The starting design was a 113-residue nanobody (VHH) that sat against a largely helical face of the XisI protein from Armatimonas sp., mainly through CDR2.

Target sequence: MDSVKEIIKQILSEYVEFFGIQPNMEIEAIFDDEKGHYELLQHGWIGNRRVHGVFLHLDVKGEKIWIQHDGTSDGIATDLMEAGISPKQIILAFRSPSEREGGIFAVA

Starting nanobody: QVQLQESGGGLVQAGGSLRLSCAASGNISIIRFIGWYRQAPGKEREFVAAINRFGDTAYADSVKGRFTISRDNAKNTVYLQMNSLKPEDTAVYYCASNRGDYWGQGTQVTVSS

A model of the two together, with the target as the first chain:
């Protein structure tokens, strides 16, 4: 049982539910359990302005979670730790390798 | 078995401010997010703002920059700070949990010109 992947899917599904209350915005979950890719794609319109992009992108490699993109207000790493994930399992992949040093998270 | 109670509504002049409260009680562990909705006479209920258990927020376009949603977990209460109020903000404001599983009774907000 890969509990890391199930924790990610549960948290991301809550984000889909939450942002789905917005009438002009769609959030689409794209989960690939075999290759360990977990994305939330947002798209919609604000007036005449197109909104299209990745809201969240997490990759699972073994027991480690690579946060490739994080659009959340307080950081998805906080949500993961609240759900029981060790900070040593989390890589802030959106930061350069030198910026990852000295924190509580894994470098690689 | 969640109870939601709104408070803080009233009469205010255009340009003024009000702060609404939504106090939650009962089995609050099942709440994933709380949202504010409003309904003006003769109109459908519309989404205003929401905050999830992670602290993320969402706003209707018509209130962005004027309204701020926040929460106090110690009091199990969600707040809606409404600034720069306009007559079109006049409505009954409701809080609801999740996708409308539980609703408060509503509080009247009236903005006079």
């Amino acid at each position: 049982m890969d509990s890391v992947k199930e924790i990610i899917k549960q948290i991301l599904s809550e984000y889909v539910e939450f942002f789905g209350i917005q009438p002009n915005m769609e959030i689409e979950a794209i989960f690939d359990d075999e290759k360990g890719h977990y994305e939330l794609l947002q798209h919609g319109w604000i007036g005449n302005r197109r909104v299209h992009g990745v809201f969240l992108h997490l990759d699972v490699k073994g027991e480690k979670i690579w946060i490739q993109h994080d659009g959340t207000s307080d950081g998805i790493a906080t949500d993961l730790m609240e759900a029981g994930i060790s900070p040593k399992q989390i890589i802030l992949a959106f930061r350069s390798p030198s910026e990852r040093e000295g924190g509580i998270f894994a470098v690689a | 078995q969640v109870q939601l109670q709104e408070s803080g509504g009233g009469l205010v002049q255009a340009g003024g401010s009000l702060r609404l409260s939504c106090a939650a009680s009962g089995n609050i562990s099942i709440i994933r997010f709380i949202g504010w909705y409003r309904q003006a006479p003769g109109k459908e209920r519309e989404f205003v703002a929401a905050i999830n258990r992670f602290g993320d927020t969402a706003y209707a376009d018509s209130v962005k920059g004027r309204f701020t949603i926040s929460r106090d977990n110690a009091k199990n209460t969600v707040y809606l700070q409404m600034n720069s109020l306009k007559p079109e903000d006049t409505a009954v404001y409701y809080c609801a949990s999740n996708r409308g599983d539980y609703w408060g009774q509503g509080t009247q907000v009236t903005v006079s010109s």

With each chain numbered sequentially, binder Phe33, Phe47, Ala50, Asn52 and Ala58 surrounded a hydrophobic patch formed by target Phe18 and Ile21. Binder Arg32 and Arg53 made salt bridges to target Glu17 and Glu14, respectively. All structures, gains and losses described here were computed, not measured. Each mutant was built from and compared with the baseline, the best design up to that point.

The first mutant combined Phe54→Glu and Arg99→Gly. Phe54, in CDR2, had rested on target Ile11, Tyr15 and Asp79, while Arg99, in CDR3, lay against target Glu17 and hydrogen-bonded to the Gly20 backbone. The pair was expected to reduce affinity sharply. No reliable binding arrangement emerged, possibly because both changes made the binder more negative opposite an acidic surface.

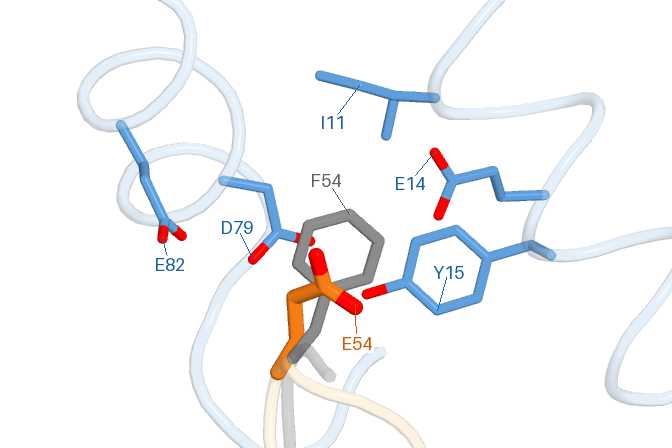
Phe54→Glu is overlaid on the baseline pose, with the old side chain gray, the new one orange, and target Ile11, Glu14, Tyr15, Asp79 and Glu82 blue. Each close-up shows one of several predicted models, with close polar atoms joined by dashes; some don't hold up in repeat predictions, and the text doesn't count them.

Ala50→Glu and Ile51→Asn altered adjacent CDR2 residues, the first pressed against target Phe18 and the second only grazing it. This mutant came out far behind in the prediction and could not be placed with confidence. Burying a carboxylate against the aromatic ring would probably be costly.

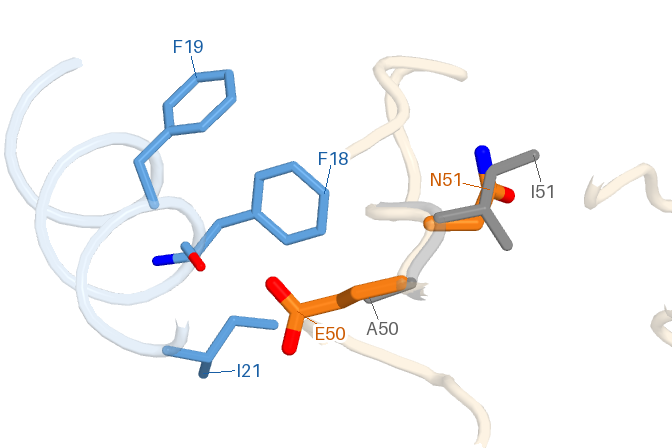
Ala50→Glu and Ile51→Asn are overlaid on the baseline pose beside target Phe18, Phe19 and Ile21.

Ala50→Lys replaced the same methyl group beside target Phe18, while Phe54→Tyr added a hydroxyl to the ring on target Ile11 and Tyr15. A much weaker binder was expected. Its position was uncertain, but a long, charged lysine may have fitted poorly in the space alanine had occupied.

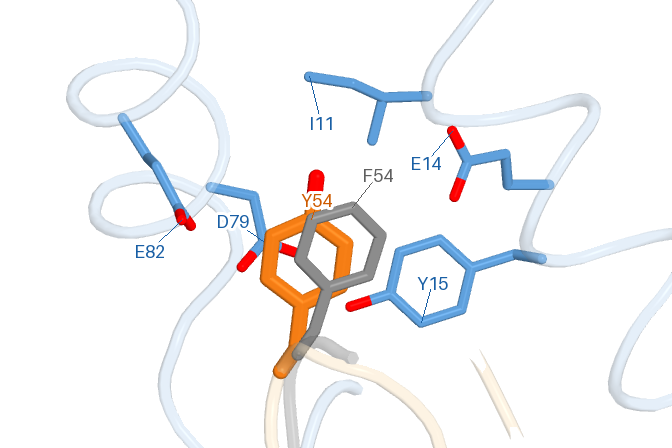
Phe54→Tyr is superimposed on the baseline pose near target Ile11, Tyr15 and Asp79.

In CDR2, Asn52→Gln lengthened a side chain touching target Phe18, and Arg53→Ala removed the partner of target Glu14. By the model, binding became far less likely, with no dependable complex. Loss of the salt bridge and crowding at Phe18 were both plausible causes.

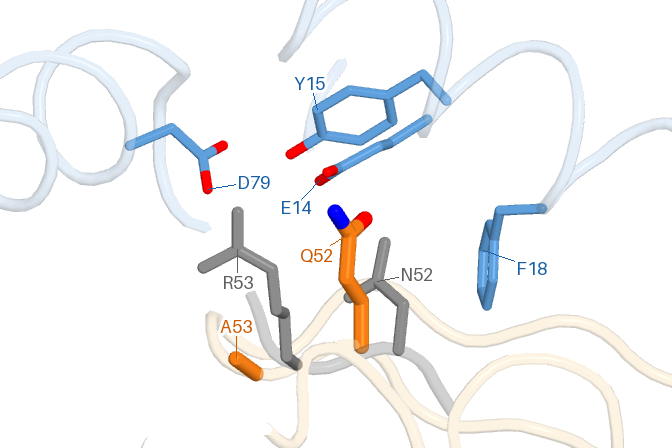
Asn52→Gln and Arg53→Ala are shown with target Glu14, Tyr15, Phe18 and Asp79.

The next mutant paired Asn52→Ser, at target Phe18, with Gly55→Tyr, at a CDR2 position that skimmed target Asp74. It fell far behind the baseline in the prediction and had no settled orientation. The loop may not have accommodated a bulky ring in place of glycine, although the two changes were not separated.

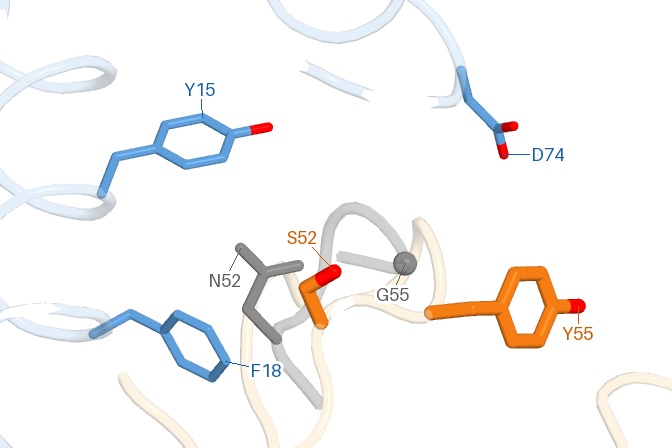
Asn52→Ser and Gly55→Tyr appear with target Tyr15, Phe18 and Asp74.

Phe54→Met exchanged the ring on target Ile11, Tyr15 and Asp79 for a flexible chain, and Thr57→Ile altered a CDR2 residue in faint contact with target Phe18 and Phe19. The changes were expected to reduce affinity. Met54 lay against target Thr78, Asp79 and Glu82, away from Ile11 and Tyr15, while Ile57 only brushed Phe18. The lost aromatic packing probably outweighed these new contacts.

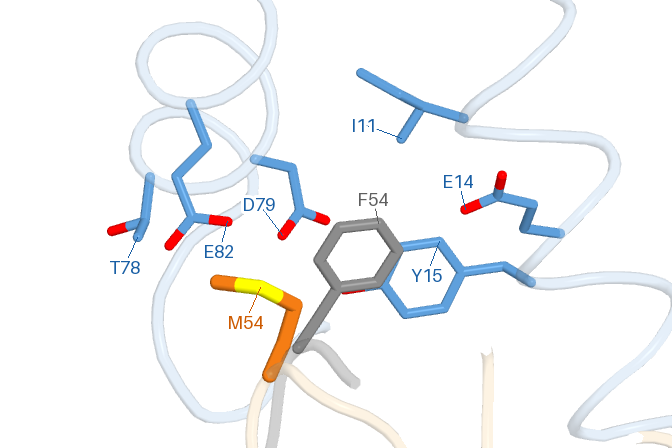
Phe54→Met is shown among target Ile11, Tyr15, Thr78, Asp79 and Glu82.

Asn52→Glu changed a neighbor of target Phe18, and Tyr59→His changed a CDR2 residue that scarcely reached target Gln22. The model made this mutant much less likely to bind and gave it no clear placement. A longer, negatively charged side chain probably suited the nonpolar patch poorly.

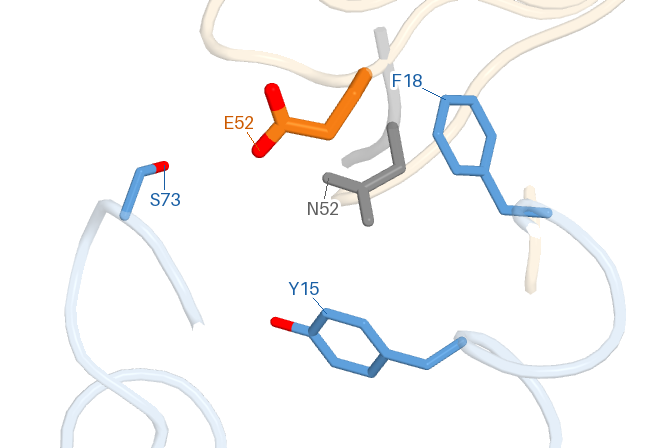
Asn52→Glu is drawn with target Tyr15, Phe18 and Ser73.

Arg53→Tyr and Arg99→Tyr replaced two arginines, one paired with target Glu14 and the other contacting target Glu17 and Gly20. Predicted affinity dropped steeply. No convincing complex was found, perhaps because neutral rings could not complement the two glutamates as positive charges had.

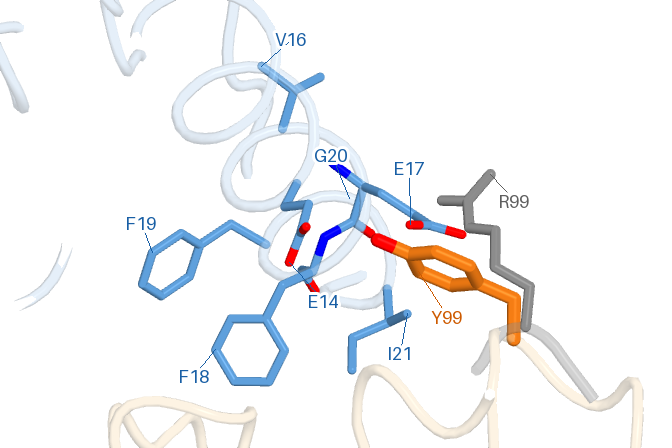
Arg99→Tyr is overlaid on the baseline pose near target Glu17, Phe18, Gly20 and Ile21.

Asn52→Ser shortened the side chain at target Phe18, this time alongside Phe54→Arg, which replaced the ring on target Ile11, Tyr15 and Asp79. The mutant came out far behind in the prediction, without a trustworthy pose. Although arginine could in principle pair with Asp79, it was probably a poor substitute against Ile11 and Tyr15.

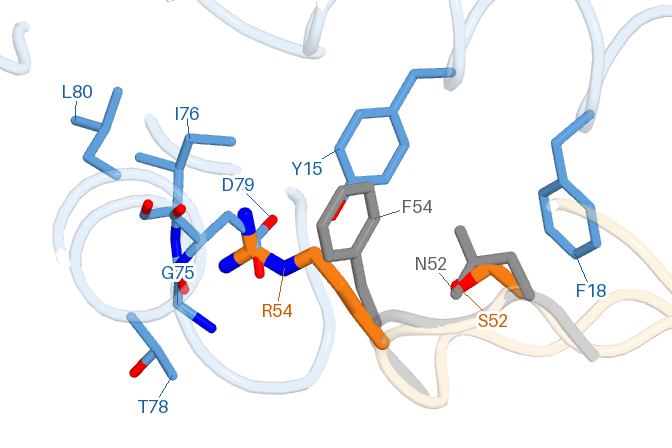
Phe54→Arg and Asn52→Ser are superimposed on the baseline pose near target Tyr15, Phe18, Thr78 and Asp79.

Arg99→Tyr, next to target Glu17 and Gly20, was then combined with Arg32→Lys in CDR1, where the arginine had leaned on target Glu14 and bridged to Glu17. This mutant was expected to be a far weaker binder, and its placement was uncertain. Lysine kept the charge but lacked arginine's broad hydrogen-bonding group, so either change could have contributed.

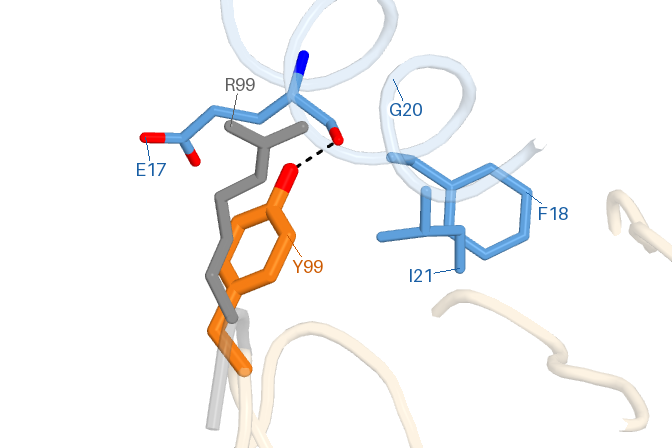
Arg99→Tyr appears beside target Glu17, Phe18, Gly20 and Ile21.

Phe54→Ile put a branched chain where the ring had met target Ile11, Tyr15 and Asp79, and Arg99→Tyr replaced the arginine at target Glu17 and Gly20. A large loss of affinity was predicted, with no well-defined complex. Isoleucine, though hydrophobic, may have lacked the ring's reach, and the mutant also gave up a positive charge near Glu17.

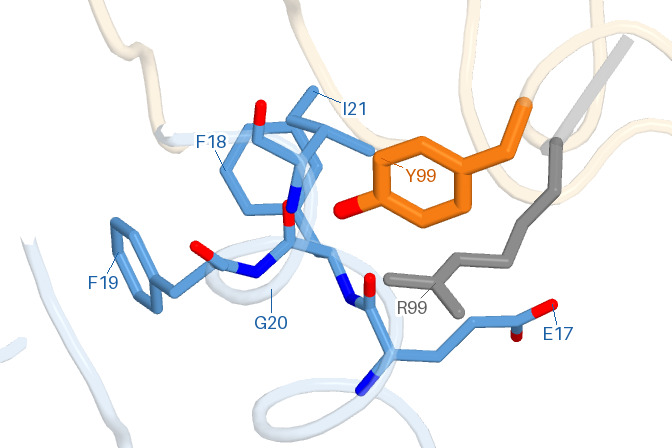
Arg99→Tyr is laid onto the baseline pose with target Glu17, Phe18, Phe19, Gly20 and Ile21.

Phe33→Glu altered the CDR1 ring that covered target Glu17, Phe18 and Ile21, while Arg99→Ile altered another neighbor of Glu17. Binding was far less likely by the model, which settled on no arrangement. The pair probably sacrificed hydrophobic contact and brought like charges together at Glu17.

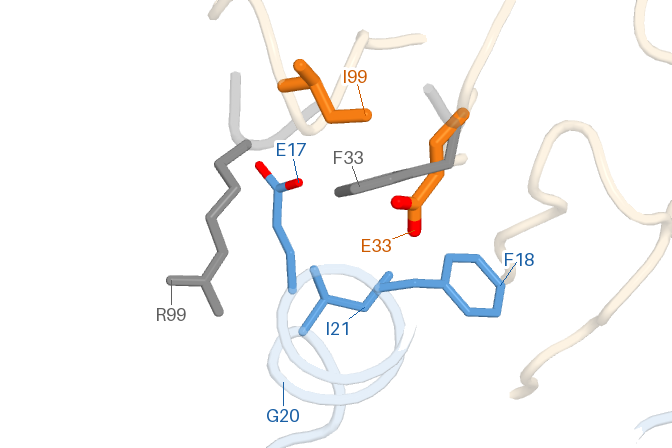
Arg99→Ile and Phe33→Glu are overlaid on the baseline pose beside target Glu17, Phe18, Gly20 and Ile21.

Arg53→Glu reversed the charge facing target Glu14, and Tyr59→Asp introduced an acid where the binder had lightly touched target Gln22. Together they were expected to reduce affinity greatly. The contacts could not be resolved, but turning a salt bridge into a repulsion was a likely cause.

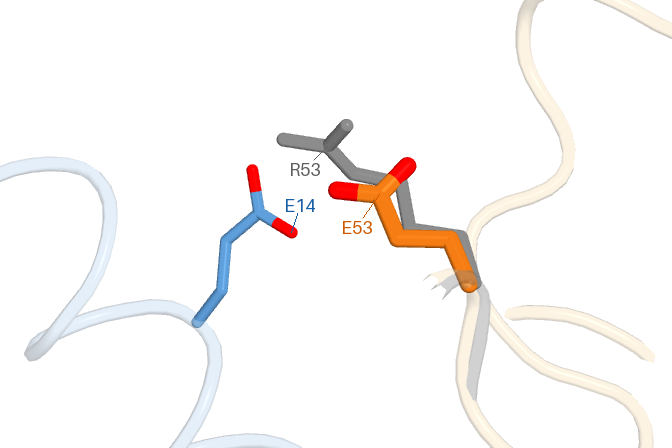
Arg53→Glu is superimposed on the baseline pose opposite target Glu14.

Arg32→His shortened the residue spanning target Glu14 and Glu17, and Phe54→Lys replaced the ring on target Ile11, Tyr15 and Asp79. This mutant came out behind in the prediction. Lys54 formed salt bridges with target Asp79 and Glu82, and binder Phe47, in the framework, gained contact with target Gln22. However, His32 hardly reached Glu14 or Glu17, and binder Asp56 lost its hydrogen bond and packing with target Tyr15. The new ion pairs apparently did not repay the losses around Ile11, Tyr15 and Glu17.

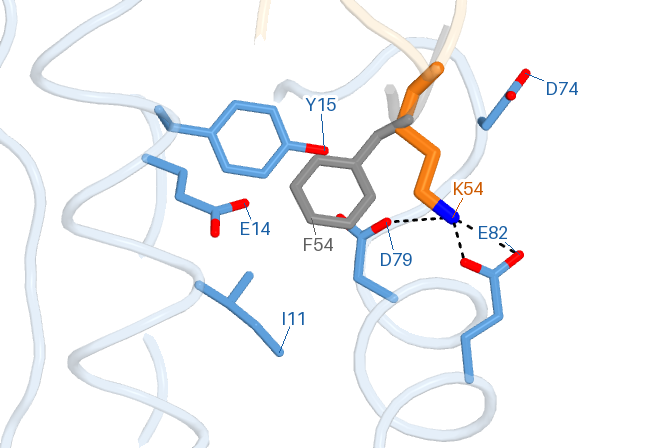
Phe54→Lys is shown with target Ile11, Tyr15, Asp79 and Glu82.

Asn52→Val and Ala58→Phe made two CDR2 positions more hydrophobic; both had touched target Phe18, and Ala58 also met target Gln22. The model pointed to a much weaker binder with no reliable orientation. A branched valine or a rigid ring may have crowded Phe18, but no contacts were available to distinguish the two.

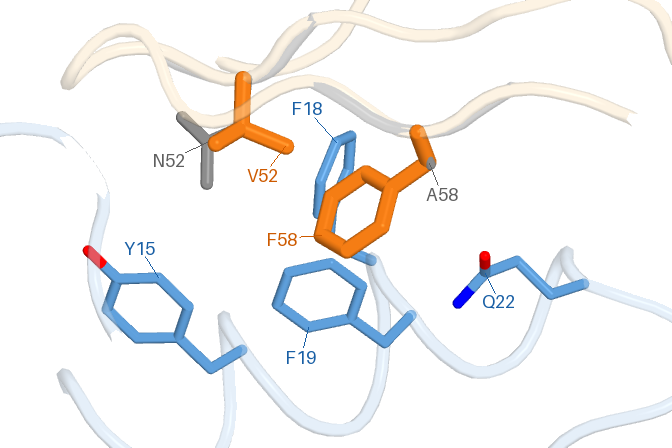
Ala58→Phe and Asn52→Val are laid onto the baseline pose near target Tyr15, Phe18, Phe19 and Gln22.

Ala50→Tyr and Asn52→Gln enlarged two side chains that lay against target Phe18. The mutant trailed far behind in the prediction, so the starting design remained the baseline. No credible complex emerged, plausibly because the added bulk filled the space that Phe18 had occupied.

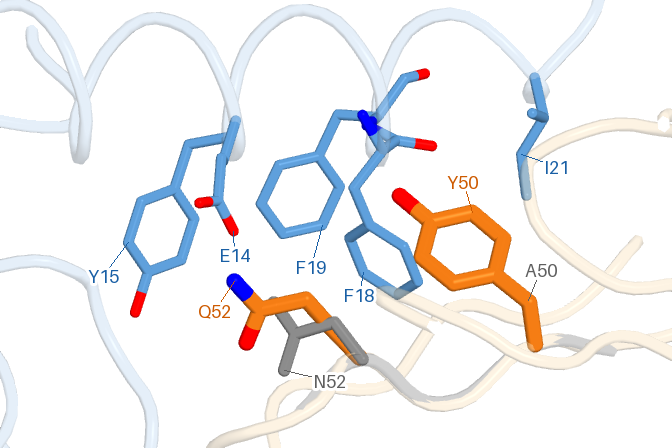
Asn52→Gln and Ala50→Tyr are overlaid on the baseline pose with target Tyr15, Phe18, Phe19 and Ile21.

Gly55→Asn added a small polar side chain at the edge of target Asp74, and Ala58→Leu extended the residue on target Phe18 and Gln22. The pair was expected to enhance affinity, and both changes entered the baseline. Leu58 kept those contacts and also reached target Phe19 and Ile21, whereas Asn55 still only skimmed Asp74. Binder Asp56 traded packing on target Tyr15 for Phe19, and binder Arg99 lost its hydrogen bond to target Gly20. Fuller coverage of the hydrophobic patch was the likeliest explanation, although leucine was not tested alone.

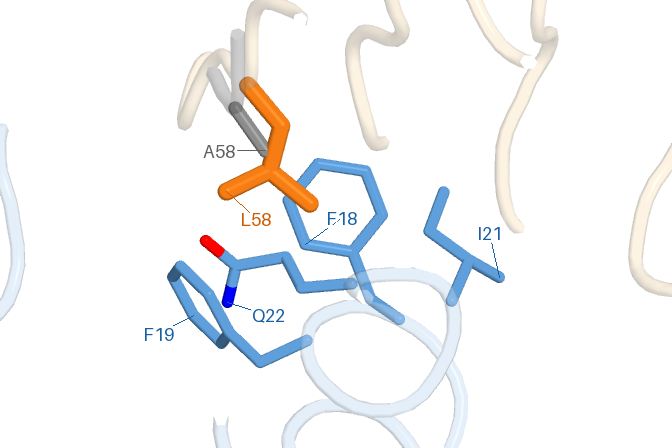
Ala58→Leu is drawn with target Phe18, Phe19, Ile21 and Gln22.

On this baseline, Asn52→Ser shortened a neighbor of target Phe18, and Asp56→Asn neutralized a CDR2 residue that had hydrogen-bonded to target Tyr15 and Ser73 and rested on Phe18 and Phe19. The mutant came out ahead in the prediction, and both changes were kept. Ser52 stayed against Phe18, while Asn56 lay on Tyr15, Phe18 and Phe19 without the former hydrogen bonds. The contacts alone did not explain the gain, but removing a negative charge beside aromatic rings on an acidic surface may have helped. The result also suggested that the earlier Ser52 mutants had suffered from their accompanying changes.

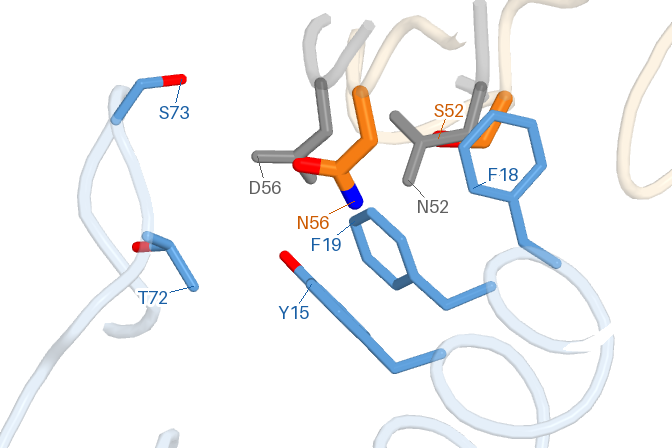
Asp56→Asn and Asn52→Ser appear with target Tyr15, Phe18, Phe19, Thr72 and Ser73.

This last mutant was the best design overall. It carried Asn52→Ser, Gly55→Asn, Asp56→Asn and Ala58→Leu, all in CDR2, had a confidently modelled interface, and was expected to be a far stronger binder than the starting nanobody.

Final nanobody: QVQLQESGGGLVQAGGSLRLSCAASGNISIIRFIGWYRQAPGKEREFVAAISRFNNTLYADSVKGRFTISRDNAKNTVYLQMNSLKPEDTAVYYCASNRGDYWGQGTQVTVSS

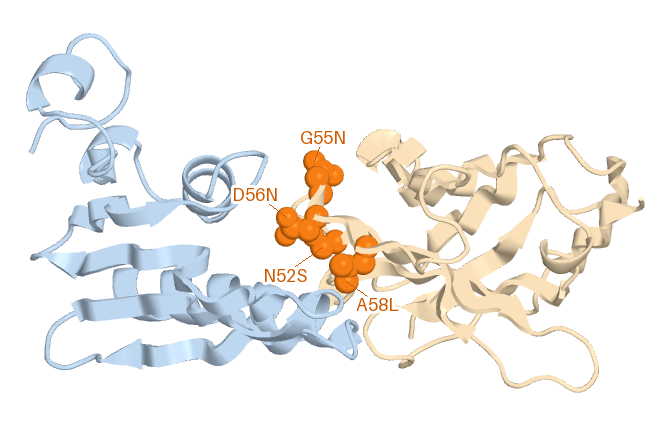
The whole final complex is shown with the target pale blue, the binder pale orange, and the side chains that differ from the start as orange spheres.

Taken together, the predictions favored a binder that enclosed target Phe18, Phe19 and Ile21 with uncharged side chains of suitable size. On the binder, this meant aromatic rings at 33 and 47, small residues at 50 and 52, a neutral amide at 56 and leucine at 58. Around that core, they favored keeping Phe54 on target Ile11 and Tyr15, and keeping Arg32, Arg53 and Arg99 opposite target Glu14 and Glu17.

The predictions disfavored mutants that added acidic residues, replaced those arginines or the ring at 54, put longer or charged side chains at 50 or 52, or placed aromatic rings at 55 or 58. Because every mutant carried two changes, these preferences for individual positions remained inferences.